User: The target is an HTH hxlR-type domain-containing protein from Rhodocyclales.

Target sequence: MPLRPKPATQPPLPHDCPLEDVLSLLAGAWTVQILWFLRAGPRRFGDLRRDLARVSTKVLTNRLRVMQAHGLLVRQVLPSNPPQVEYSLTALSRELEPVLNSMEAVARRLKQHRPPRQEG

Starting nanobody, numbered sequentially along the chain: QVQLVESGGRLVQTGGSLRLSCAASGDTSGLAVMGWFRQAPGKEREFVAAIIWSTGKTYYADSVAGRFTISRDNAKNTVALQMNSLKPEDTAIYYCAADYDEDSLEDLEYWGQGTQVTVSS

Here is the predicted structure of the unmutated complex.
């Protein structure tokens, strides 16, 4: 009796695929850049604004809230006066670092391909 | 863009009182925090007071706690700073500041021009 109509190595259907969900999240504005800067440790909100070419606070706030809601960031209020807020990577989001490094390495190799020649 | 205009700075006697006001105009929808900072001659700018717009929660520097009160008027997009029991050490230029997120208290994006408060002996 046939036991399997499809090979076990086939990828899952694209709908409801966890990878697709992660890629959509990573494609969000500033997401990869925020992850990149936070690799070195916690950063205050103002530090991230400066890191991101002084992105508006409204844009940065919305992005950080989405990332926090998806478990990529930890928001911590420091005991200072006025209060200071730090953001840091979760353990789960730190596991994305080798993935992003591999993606960057491949991206650099793709950019090293010569562009099509232009006839002038 | 948000514009902030301070008013109320003047010369007062030690022990006196003064009320500063700050009006916000322009793109005020979504402002989350407003506050006051001050800078005395030869010193770095320091935090004085802030209020979270949505909750009304207030914060004060230790040097002014119990003497200064920050308050808001939601209908007019204004914040006021009531300063009582003034001391010569309170002499400074007072700046109003605001931002769209309370997480930015250390580095507010919008600033007023400042108003001079002088407390004489």
């Amino acid at each position: 009796m046939p036991l399997r109509p499809k090979p076990a190595t086939q990828p899952p259907l694209p709908h409801d695929c966890p990878l697709e969900d992660v890629l959509s999240l990573l494609a969000g504005a500033w997401t990869v850049q925020i992850l990149w800067f936070l690799r070195a440790g916690p950063r205050r909100f103002g530090d991230l604004r400066r890191d991101l070419a002084r992105v508006s606070t409204k844009v940065l706030t919305n992005r950080l809230r989405v990332m926090q809601a998806h478990g990529l960031l930890v928001r911590q209020v420091l005991p200072s006066n006025p209060p200071q807020v730090e953001y840091s990577l979760t353990a789960l989001s730190r596991e994305l670092e080798p993935v992003l490094n591999s993606m960057e390495a491949v991206a650099r190799r793709l950019k090293q391909h010569r562009p099509p020649r232009q006839e002038g | 863009q948000v514009q902030l205009v301070e008013s109320g700075g003047r010369l007062v006697q030690t022990g006196g009182s003064l009320r500063l006001s700050c009006a916000a105009s322009g793109d005020t929808s979504g402002l989350a925090v407003m506050g006051w900072f001050r800078q005395a001659p030869g010193k770095e700018r320091e935090f004085v007071a802030a209020i979270i717009w949505s909750t009304g929660k207030t914060y004060y520097a230790d040097s002014v706690a119990g003497r200064f009160t920050i308050s808001r008027d939601n209908a007019k997009n204004t914040v006021a700073l009531q300063m009582n029991s003034l001391k010569p050490e309170d002499t400074a230029i007072y700046y109003c500041a605001a931002d769209y997120d309370e997480d930015s208290l250390e580095d507010l994006e919008y600033w007023g021009q400042g108003t001079q408060v002088t407390v004489s002996s």

All structures and outcomes here are computed, not measured by experiment.

Is the binder mutation Ser29 to Asp a gain, a loss or neutral for binding?

Advisor: Neutral, as predicted. It adds a negative charge to CDR1, but neither the starting design nor the mutant is placed reliably on the target, so there are no contacts to compare. The start remains the best design so far.

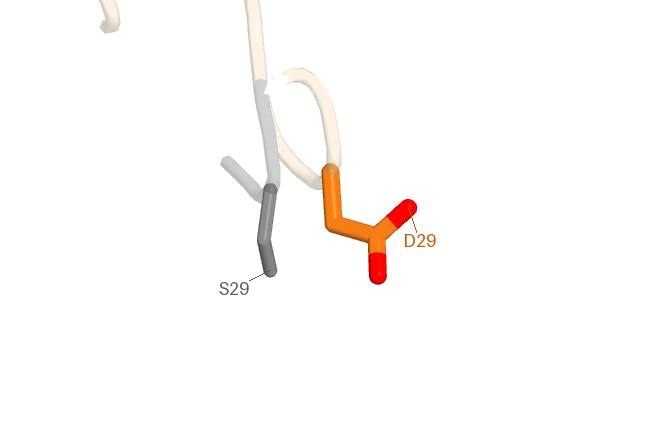
Binder Ser29 to Asp, with the old side chain gray and the new one orange; target residues, blue in these close-ups, are too distant to appear here. Only one of the repeated predictions is pictured each time, with dashes for its possible hydrogen bonds; the text goes by what most predictions agree on, which may be fewer bonds.

User: What would you expect from Ser104 to Ala in the binder's CDR3?

Advisor: Expect roughly unchanged binding. Removing the hydroxyl leaves the binder's position just as uncertain, and the mutation is not kept.

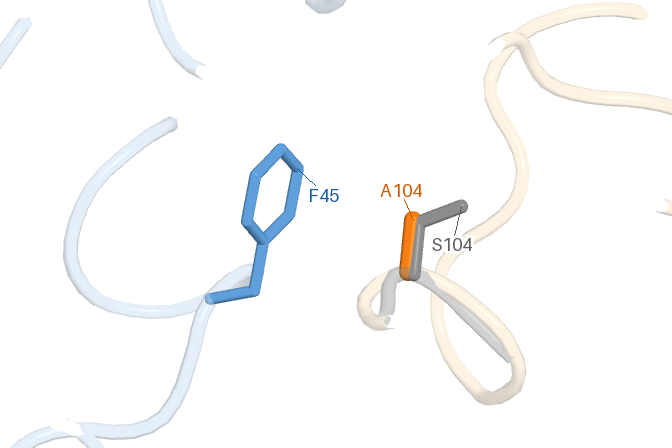
Binder Ser104 to Ala, with target Phe45.

User: Does Leu105 to His make the binder bind better?

Advisor: No, it is predicted to bind worse. A hydrophobic CDR3 side chain becomes a more polar ring, though without a trustworthy model of the complex I can't name a lost contact. Leu105 stays.

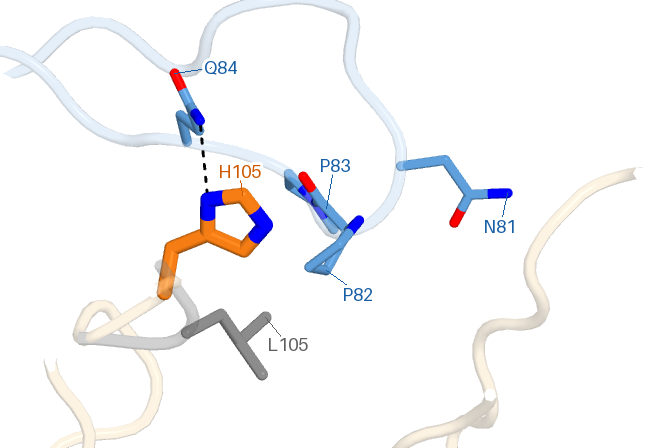
Binder Leu105 to His, with target Asn81, Pro82, Pro83 and Gln84.

User: Is complex formation favored by Tyr59 to Trp, Tyr100 to Asn and Leu105 to Tyr together in the binder?

Advisor: Disfavored, in the prediction. The mutant enlarges an aromatic ring in CDR2, while CDR3 loses a ring at 100 and gains one at 105. Its placement is unresolved and no single mutation can be blamed. All three are dropped.

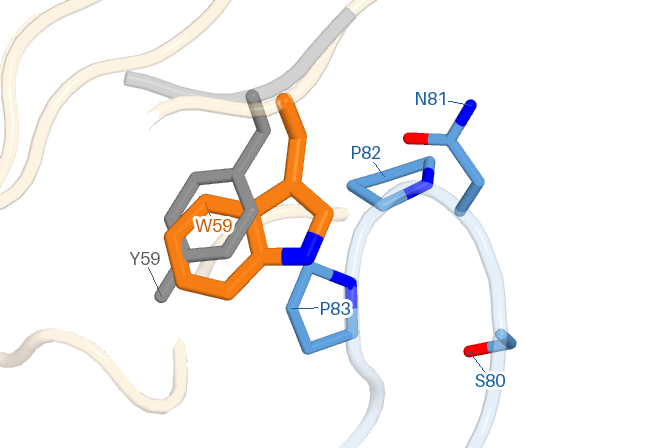
Binder Tyr59 to Trp, with target Ser80, Asn81, Pro82 and Pro83.

User: Does Asp103 to Leu strengthen the binder's hold?

Advisor: No, predicted binding gets weaker. This CDR3 position trades a carboxylate for a hydrophobic branch of similar size. That suggests polarity matters here, although no dependable contacts confirm it. Asp103 stays.

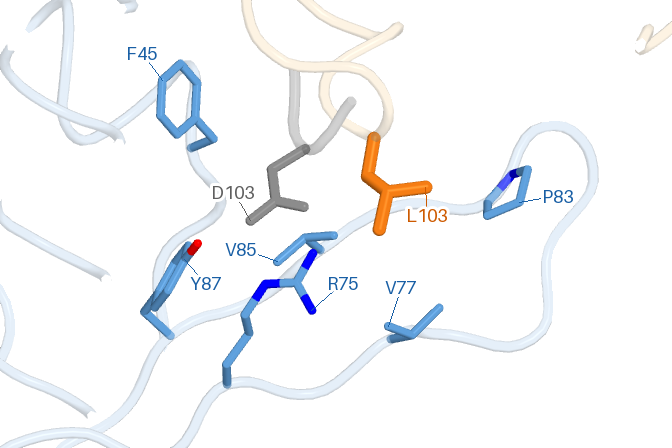
Binder Asp103 to Leu, with target Phe45, Arg75, Val77, Pro83, Val85 and Tyr87.

User: How would you rate Tyr59 to Ser in the binder?

Advisor: Most likely harmful to predicted binding. Serine keeps a hydroxyl but gives up the broad ring, which may be useful packing surface in CDR2. The docking is still uncertain, and Tyr59 is retained.

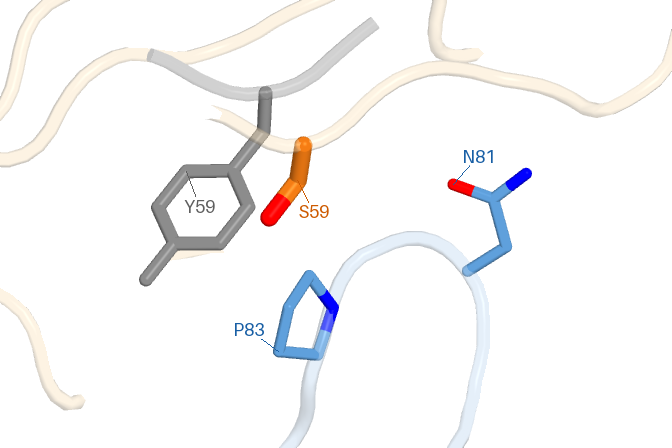
Binder Tyr59 to Ser, with target Asn81 and Pro83.

User: Gain, loss or neutral for binder Asp101 to Trp?

Advisor: Computed to be neutral. Replacing a small acid in CDR3 with a large aromatic is a drastic change, yet it produces no settled binding mode. It is not carried forward.

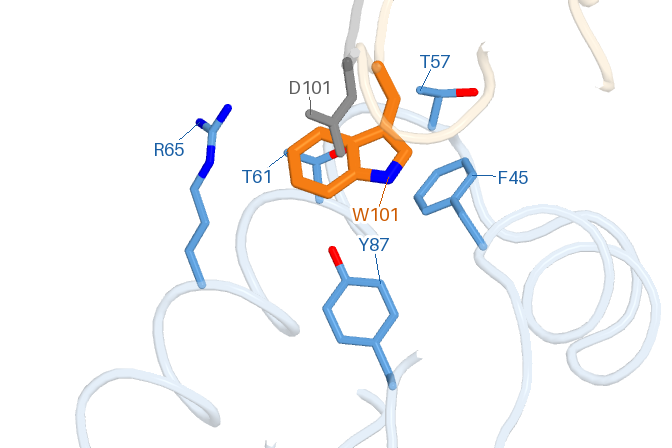
Binder Asp101 to Trp, with target Phe45, Thr57, Thr61, Arg65 and Tyr87.

User: What should I expect from Asp103 to Met in the binder?

Advisor: Expect weaker binding, likely. Methionine is more flexible than leucine but also nonpolar, and it too is set aside. With the complex still ill-defined, I can only infer that this position dislikes greasy side chains.

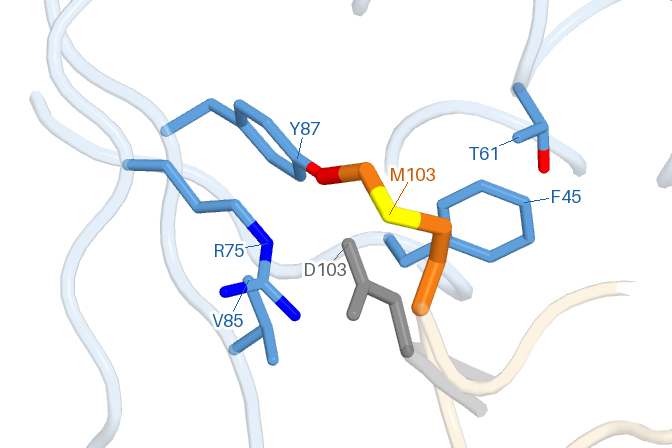
Binder Asp103 to Met, with target Phe45, Thr61, Arg75, Val85 and Tyr87.

User: Does Asp103 to Ser improve the binder?

Advisor: No, predicted binding stays about the same, again without a reliable placement. Serine removes the charge too, so charge loss alone seems not to explain leucine and methionine. A small polar residue appears tolerated. The start is still the best design so far.

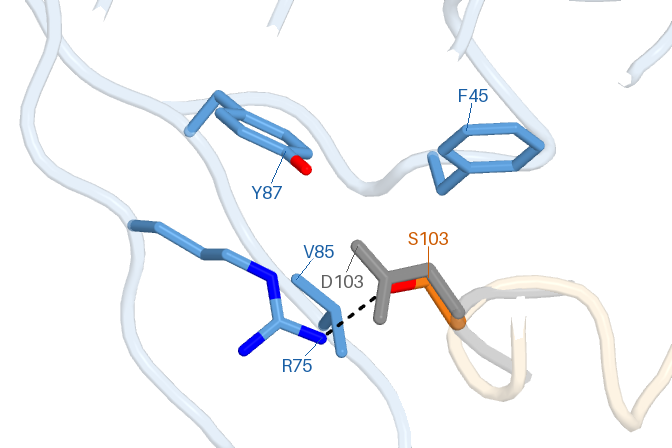
Binder Asp103 to Ser, with target Phe45, Arg75, Val85 and Tyr87.

User: Do Ser29 to Asp, Tyr100 to His and Asp101 to Asn together in the binder favor complex formation?

Advisor: Strongly favored, by prediction, and the binder now takes up a well-defined position. Its Asp29 makes a backbone hydrogen bond with target Lys58, and its His100 rests against target Thr57 and Lys58. Binder Asn101 lies against target Phe45 and hydrogen-bonds to Thr61 in a target helix.

A neutral amide plausibly sits beside a phenyl ring more comfortably than a carboxylate does. Still, Ser29 to Asp changed little alone and the other two are not isolated, so the credit belongs to the set. This mutant becomes the best design so far.

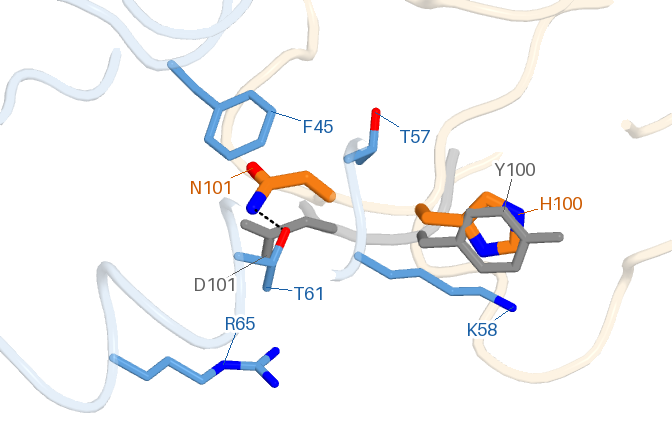
Binder Asp101 to Asn and Tyr100 to His, with target Phe45, Thr57, Lys58, Thr61 and Arg65.

User: Does Ala32 to Glu tighten that binder's grip?

Advisor: No, modelled binding gets weaker. Neither side chain at this CDR1 position makes lasting contact with the target. Elsewhere, binder Asp99 gains packing and a hydrogen bond with target Thr57, and binder Asn101 gains packing with target Thr61. These contacts don't explain the decline. Ala32 stays.

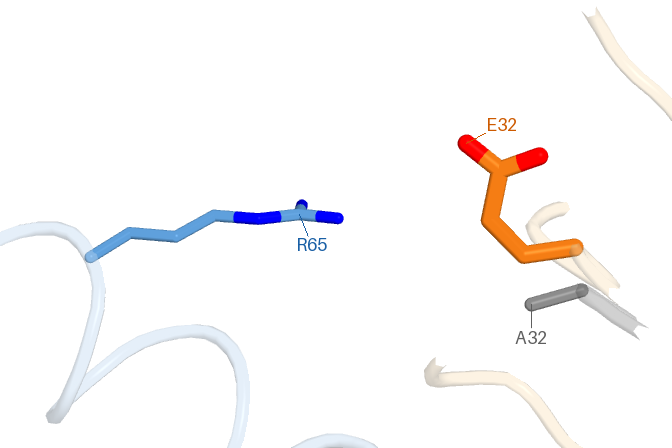
Binder Ala32 to Glu, with target Arg65.

User: How does His100 to Trp rate in the binder?

Advisor: Harmful, the prediction suggests. Tryptophan lies against target Thr57 and Lys58 just as histidine does. Binder Glu102 gains a salt bridge with target Arg75, while binder Asp29 loses its hydrogen bond with target Lys58. The bigger ring may shift the loops without finding new partners of its own. His100 is kept.

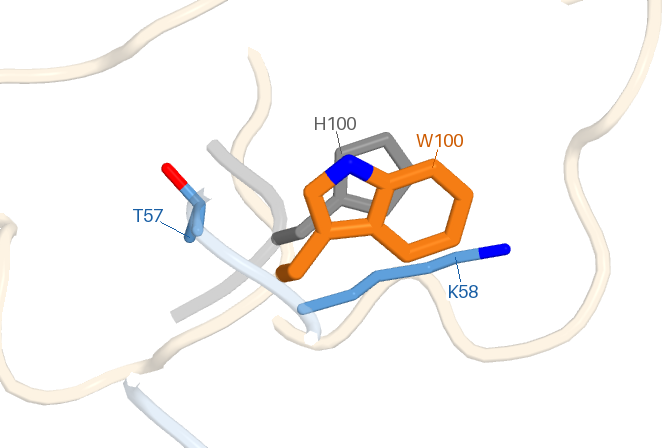
Binder His100 to Trp, with target Thr57 and Lys58.

User: Is binder Asn101 to Ser a gain, a loss or neutral?

Advisor: A predicted loss. Serine still hydrogen-bonds to target Thr61 and nestles against it, but no longer reaches target Phe45. Binder Asp103 now meets that ring, and binder Asp99 gains packing and a hydrogen bond with target Thr57.

Meanwhile the binder loses the Asp99 salt bridge to target Arg49, the Asp29 bond to target Lys58 and the His100 contact with target Thr57. Serine seems too short to span Phe45 and Thr61, so Asn101 stays.

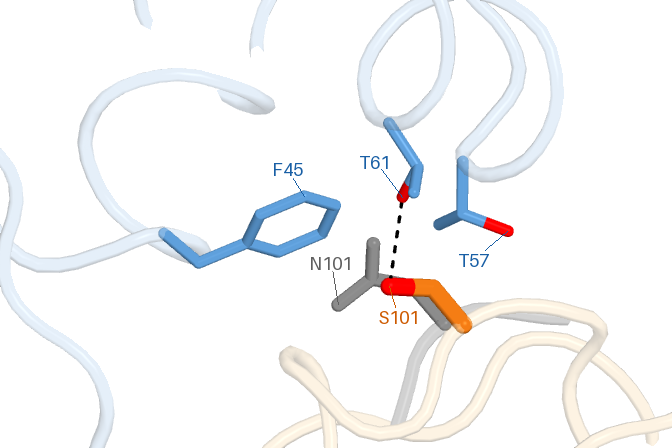
Binder Asn101 to Ser, with target Phe45, Thr57 and Thr61.

User: What would you expect from Ser104 to Ala on the best design so far?

Advisor: Expect stronger binding, probably. Binder Ser104 only grazes target Phe45 and Arg49, whereas alanine settles against Phe45, although binder Leu105 loses contact with target Pro83. A methyl group likely suits the aromatic surface better than a hydroxyl. The same mutation was neutral in the starting design, so its value seems to depend on a well-seated CDR3. It is carried forward.

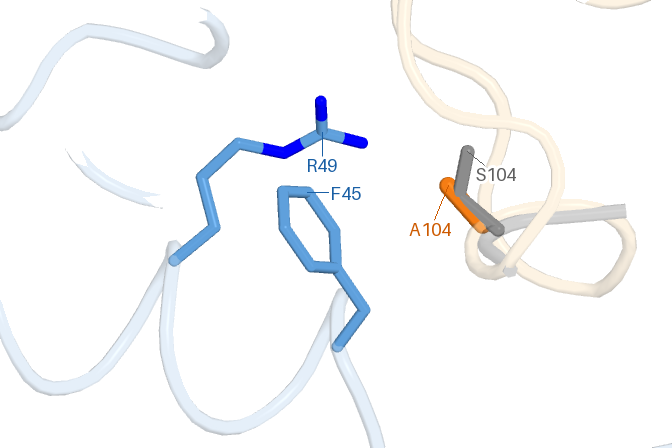
Binder Ser104 to Ala, with target Phe45 and Arg49.

User: Does Asn101 to Gln make the binder bind better?

Advisor: No, computed binding stays about the same. Glutamine preserves the contact with target Phe45 and the hydrogen bond to target Thr61, though binder His100 slips off target Thr57. Either amide appears long enough to engage both partners. Asn101 remains.

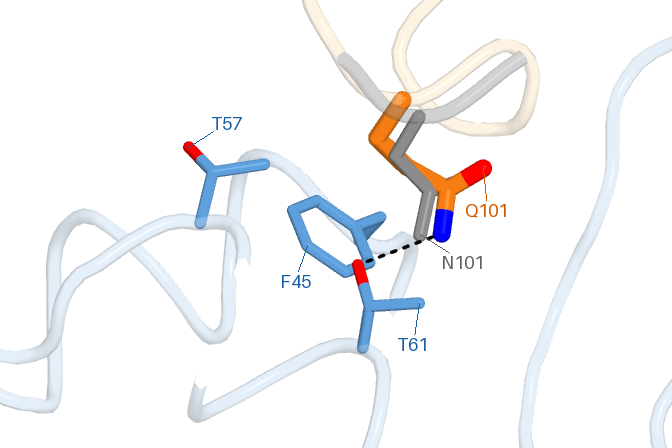
Binder Asn101 to Gln, with target Phe45, Thr57 and Thr61.

User: Is complex formation favored or disfavored by binder Glu106 to Asp?

Advisor: Favored, according to the prediction. In CDR3, both acids lie against target Arg44 and Gln84 and form a salt bridge with Arg44. Aspartate actually gives up a hydrogen bond to Gln84, so the contacts don't account for the gain. Perhaps the shorter side chain sacrifices less flexibility to hold the same charge pair. This is now the best design so far.

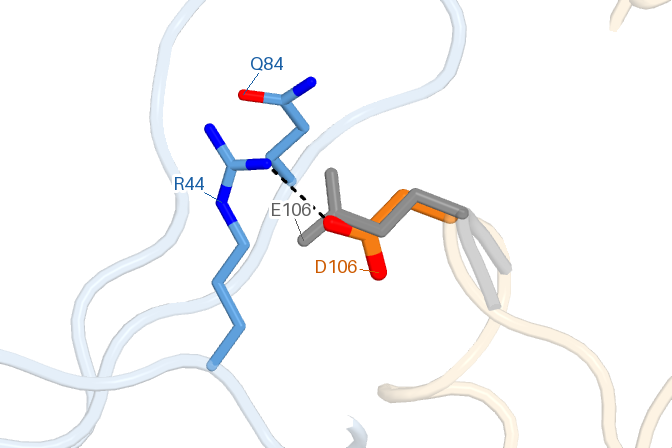
Binder Glu106 to Asp, with target Arg44 and Gln84.

User: Do Asp99 to Glu, Asp107 to His and Leu108 to Phe together strengthen the binder's hold?

Advisor: No, predicted binding gets far weaker. Binder Asp99 forms a salt bridge with target Arg49, while glutamate merely brushes target Thr57. Binder Asp107 sits against target Gly46, with a backbone hydrogen bond to Arg49 and a salt bridge to Arg50; histidine keeps only a faint touch on Gly46. At binder position 108, leucine skims target Arg49 and phenylalanine has no persistent partner.

Binder Ala104 also leaves target Phe45, though binder Leu105 regains target Pro83. Losing the charge pairs with this arginine-bearing helix is a likely cause, but the three CDR3 mutations can't be separated. None is kept.

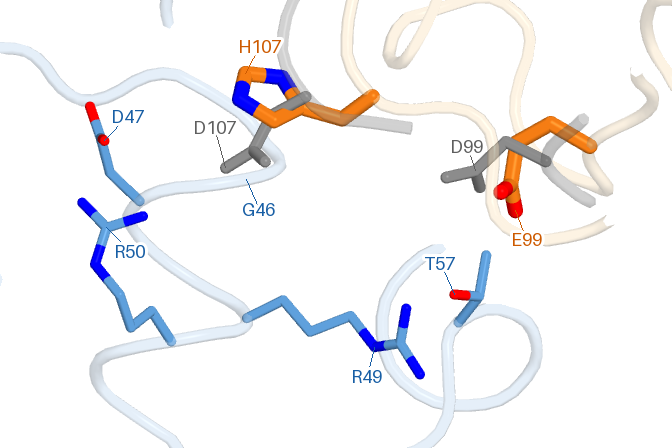
Binder Asp107 to His and Asp99 to Glu, with target Gly46, Asp47, Arg49, Arg50 and Thr57.

User: How would you rate Asp29 to Gln in the binder?

Advisor: Most likely neutral for predicted binding. The backbone hydrogen bond with target Lys58 gives way to a glancing contact at little cost. That bond therefore seems dispensable, and its loss probably doesn't by itself explain the Trp100 or Ser101 mutants. Asp29 stays.

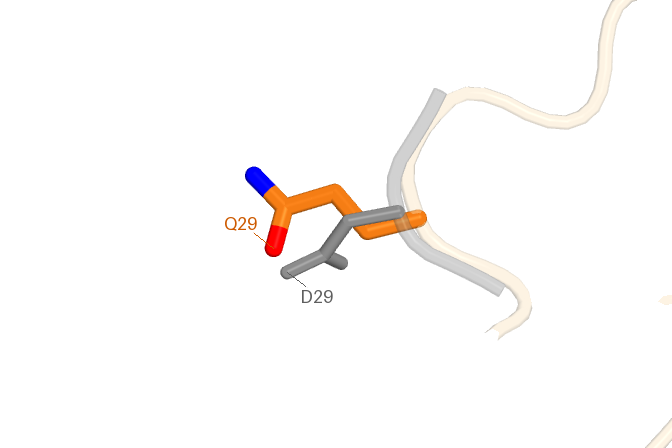
Binder Asp29 to Gln, with no target residue near enough to draw.

User: Which design is best overall?

Advisor: The one carrying Ser29 to Asp, Tyr100 to His, Asp101 to Asn, Ser104 to Ala and Glu106 to Asp. It is predicted to bind far better than the start, with a confidently modelled interface.

Its sequence: QVQLVESGGRLVQTGGSLRLSCAASGDTDGLAVMGWFRQAPGKEREFVAAIIWSTGKTYYADSVAGRFTISRDNAKNTVALQMNSLKPEDTAIYYCAADHNEDALDDLEYWGQGTQVTVSS

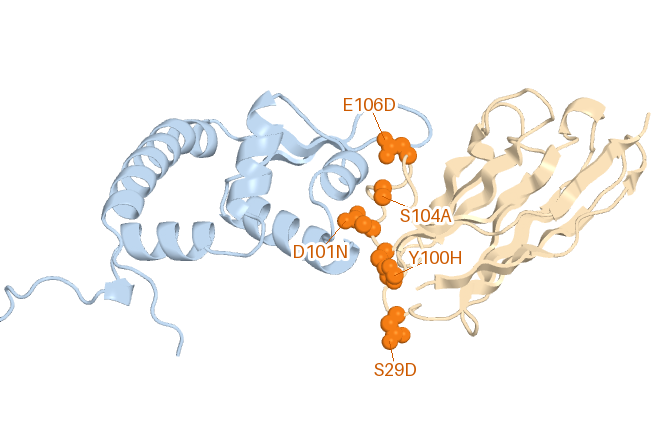
The whole final complex, with the target pale blue, the binder pale orange and the side chains that differ from the start as orange spheres.

User: What does this target want from a binder?

Advisor: The predictions favor an acidic CDR3 matched to the target's arginines. Binder Asp99 and Glu109 pair with target Arg49, Asp107 with Arg50, Asp106 with Arg44, and Asp103 with Arg75. Binder Asp103 also hydrogen-bonds to target Tyr87, which may explain why nonpolar replacements fare poorly. In CDR1, binder Asp27 pairs with target Lys58, while position 29 accepts Asp or Gln.

Around target Phe45, they favor uncharged binder residues: alanine at 104 and an amide at 101 that also reaches target Thr61. Histidine at binder position 100 covers target Thr57 and Lys58. The target's proline-rich loop takes hydrophobic and aromatic partners, with binder Phe47 and Leu105 on Pro82 and binder Tyr59 on Pro83, supported by a backbone hydrogen bond between binder Tyr60 and target Asn81.

In the binder, the predictions argue against Leu or Met at 103, Ser at 59 or 101, Trp at 100, His at 105 and Glu at 32. Above all, they favor keeping the acids that face target Arg49 and Arg50.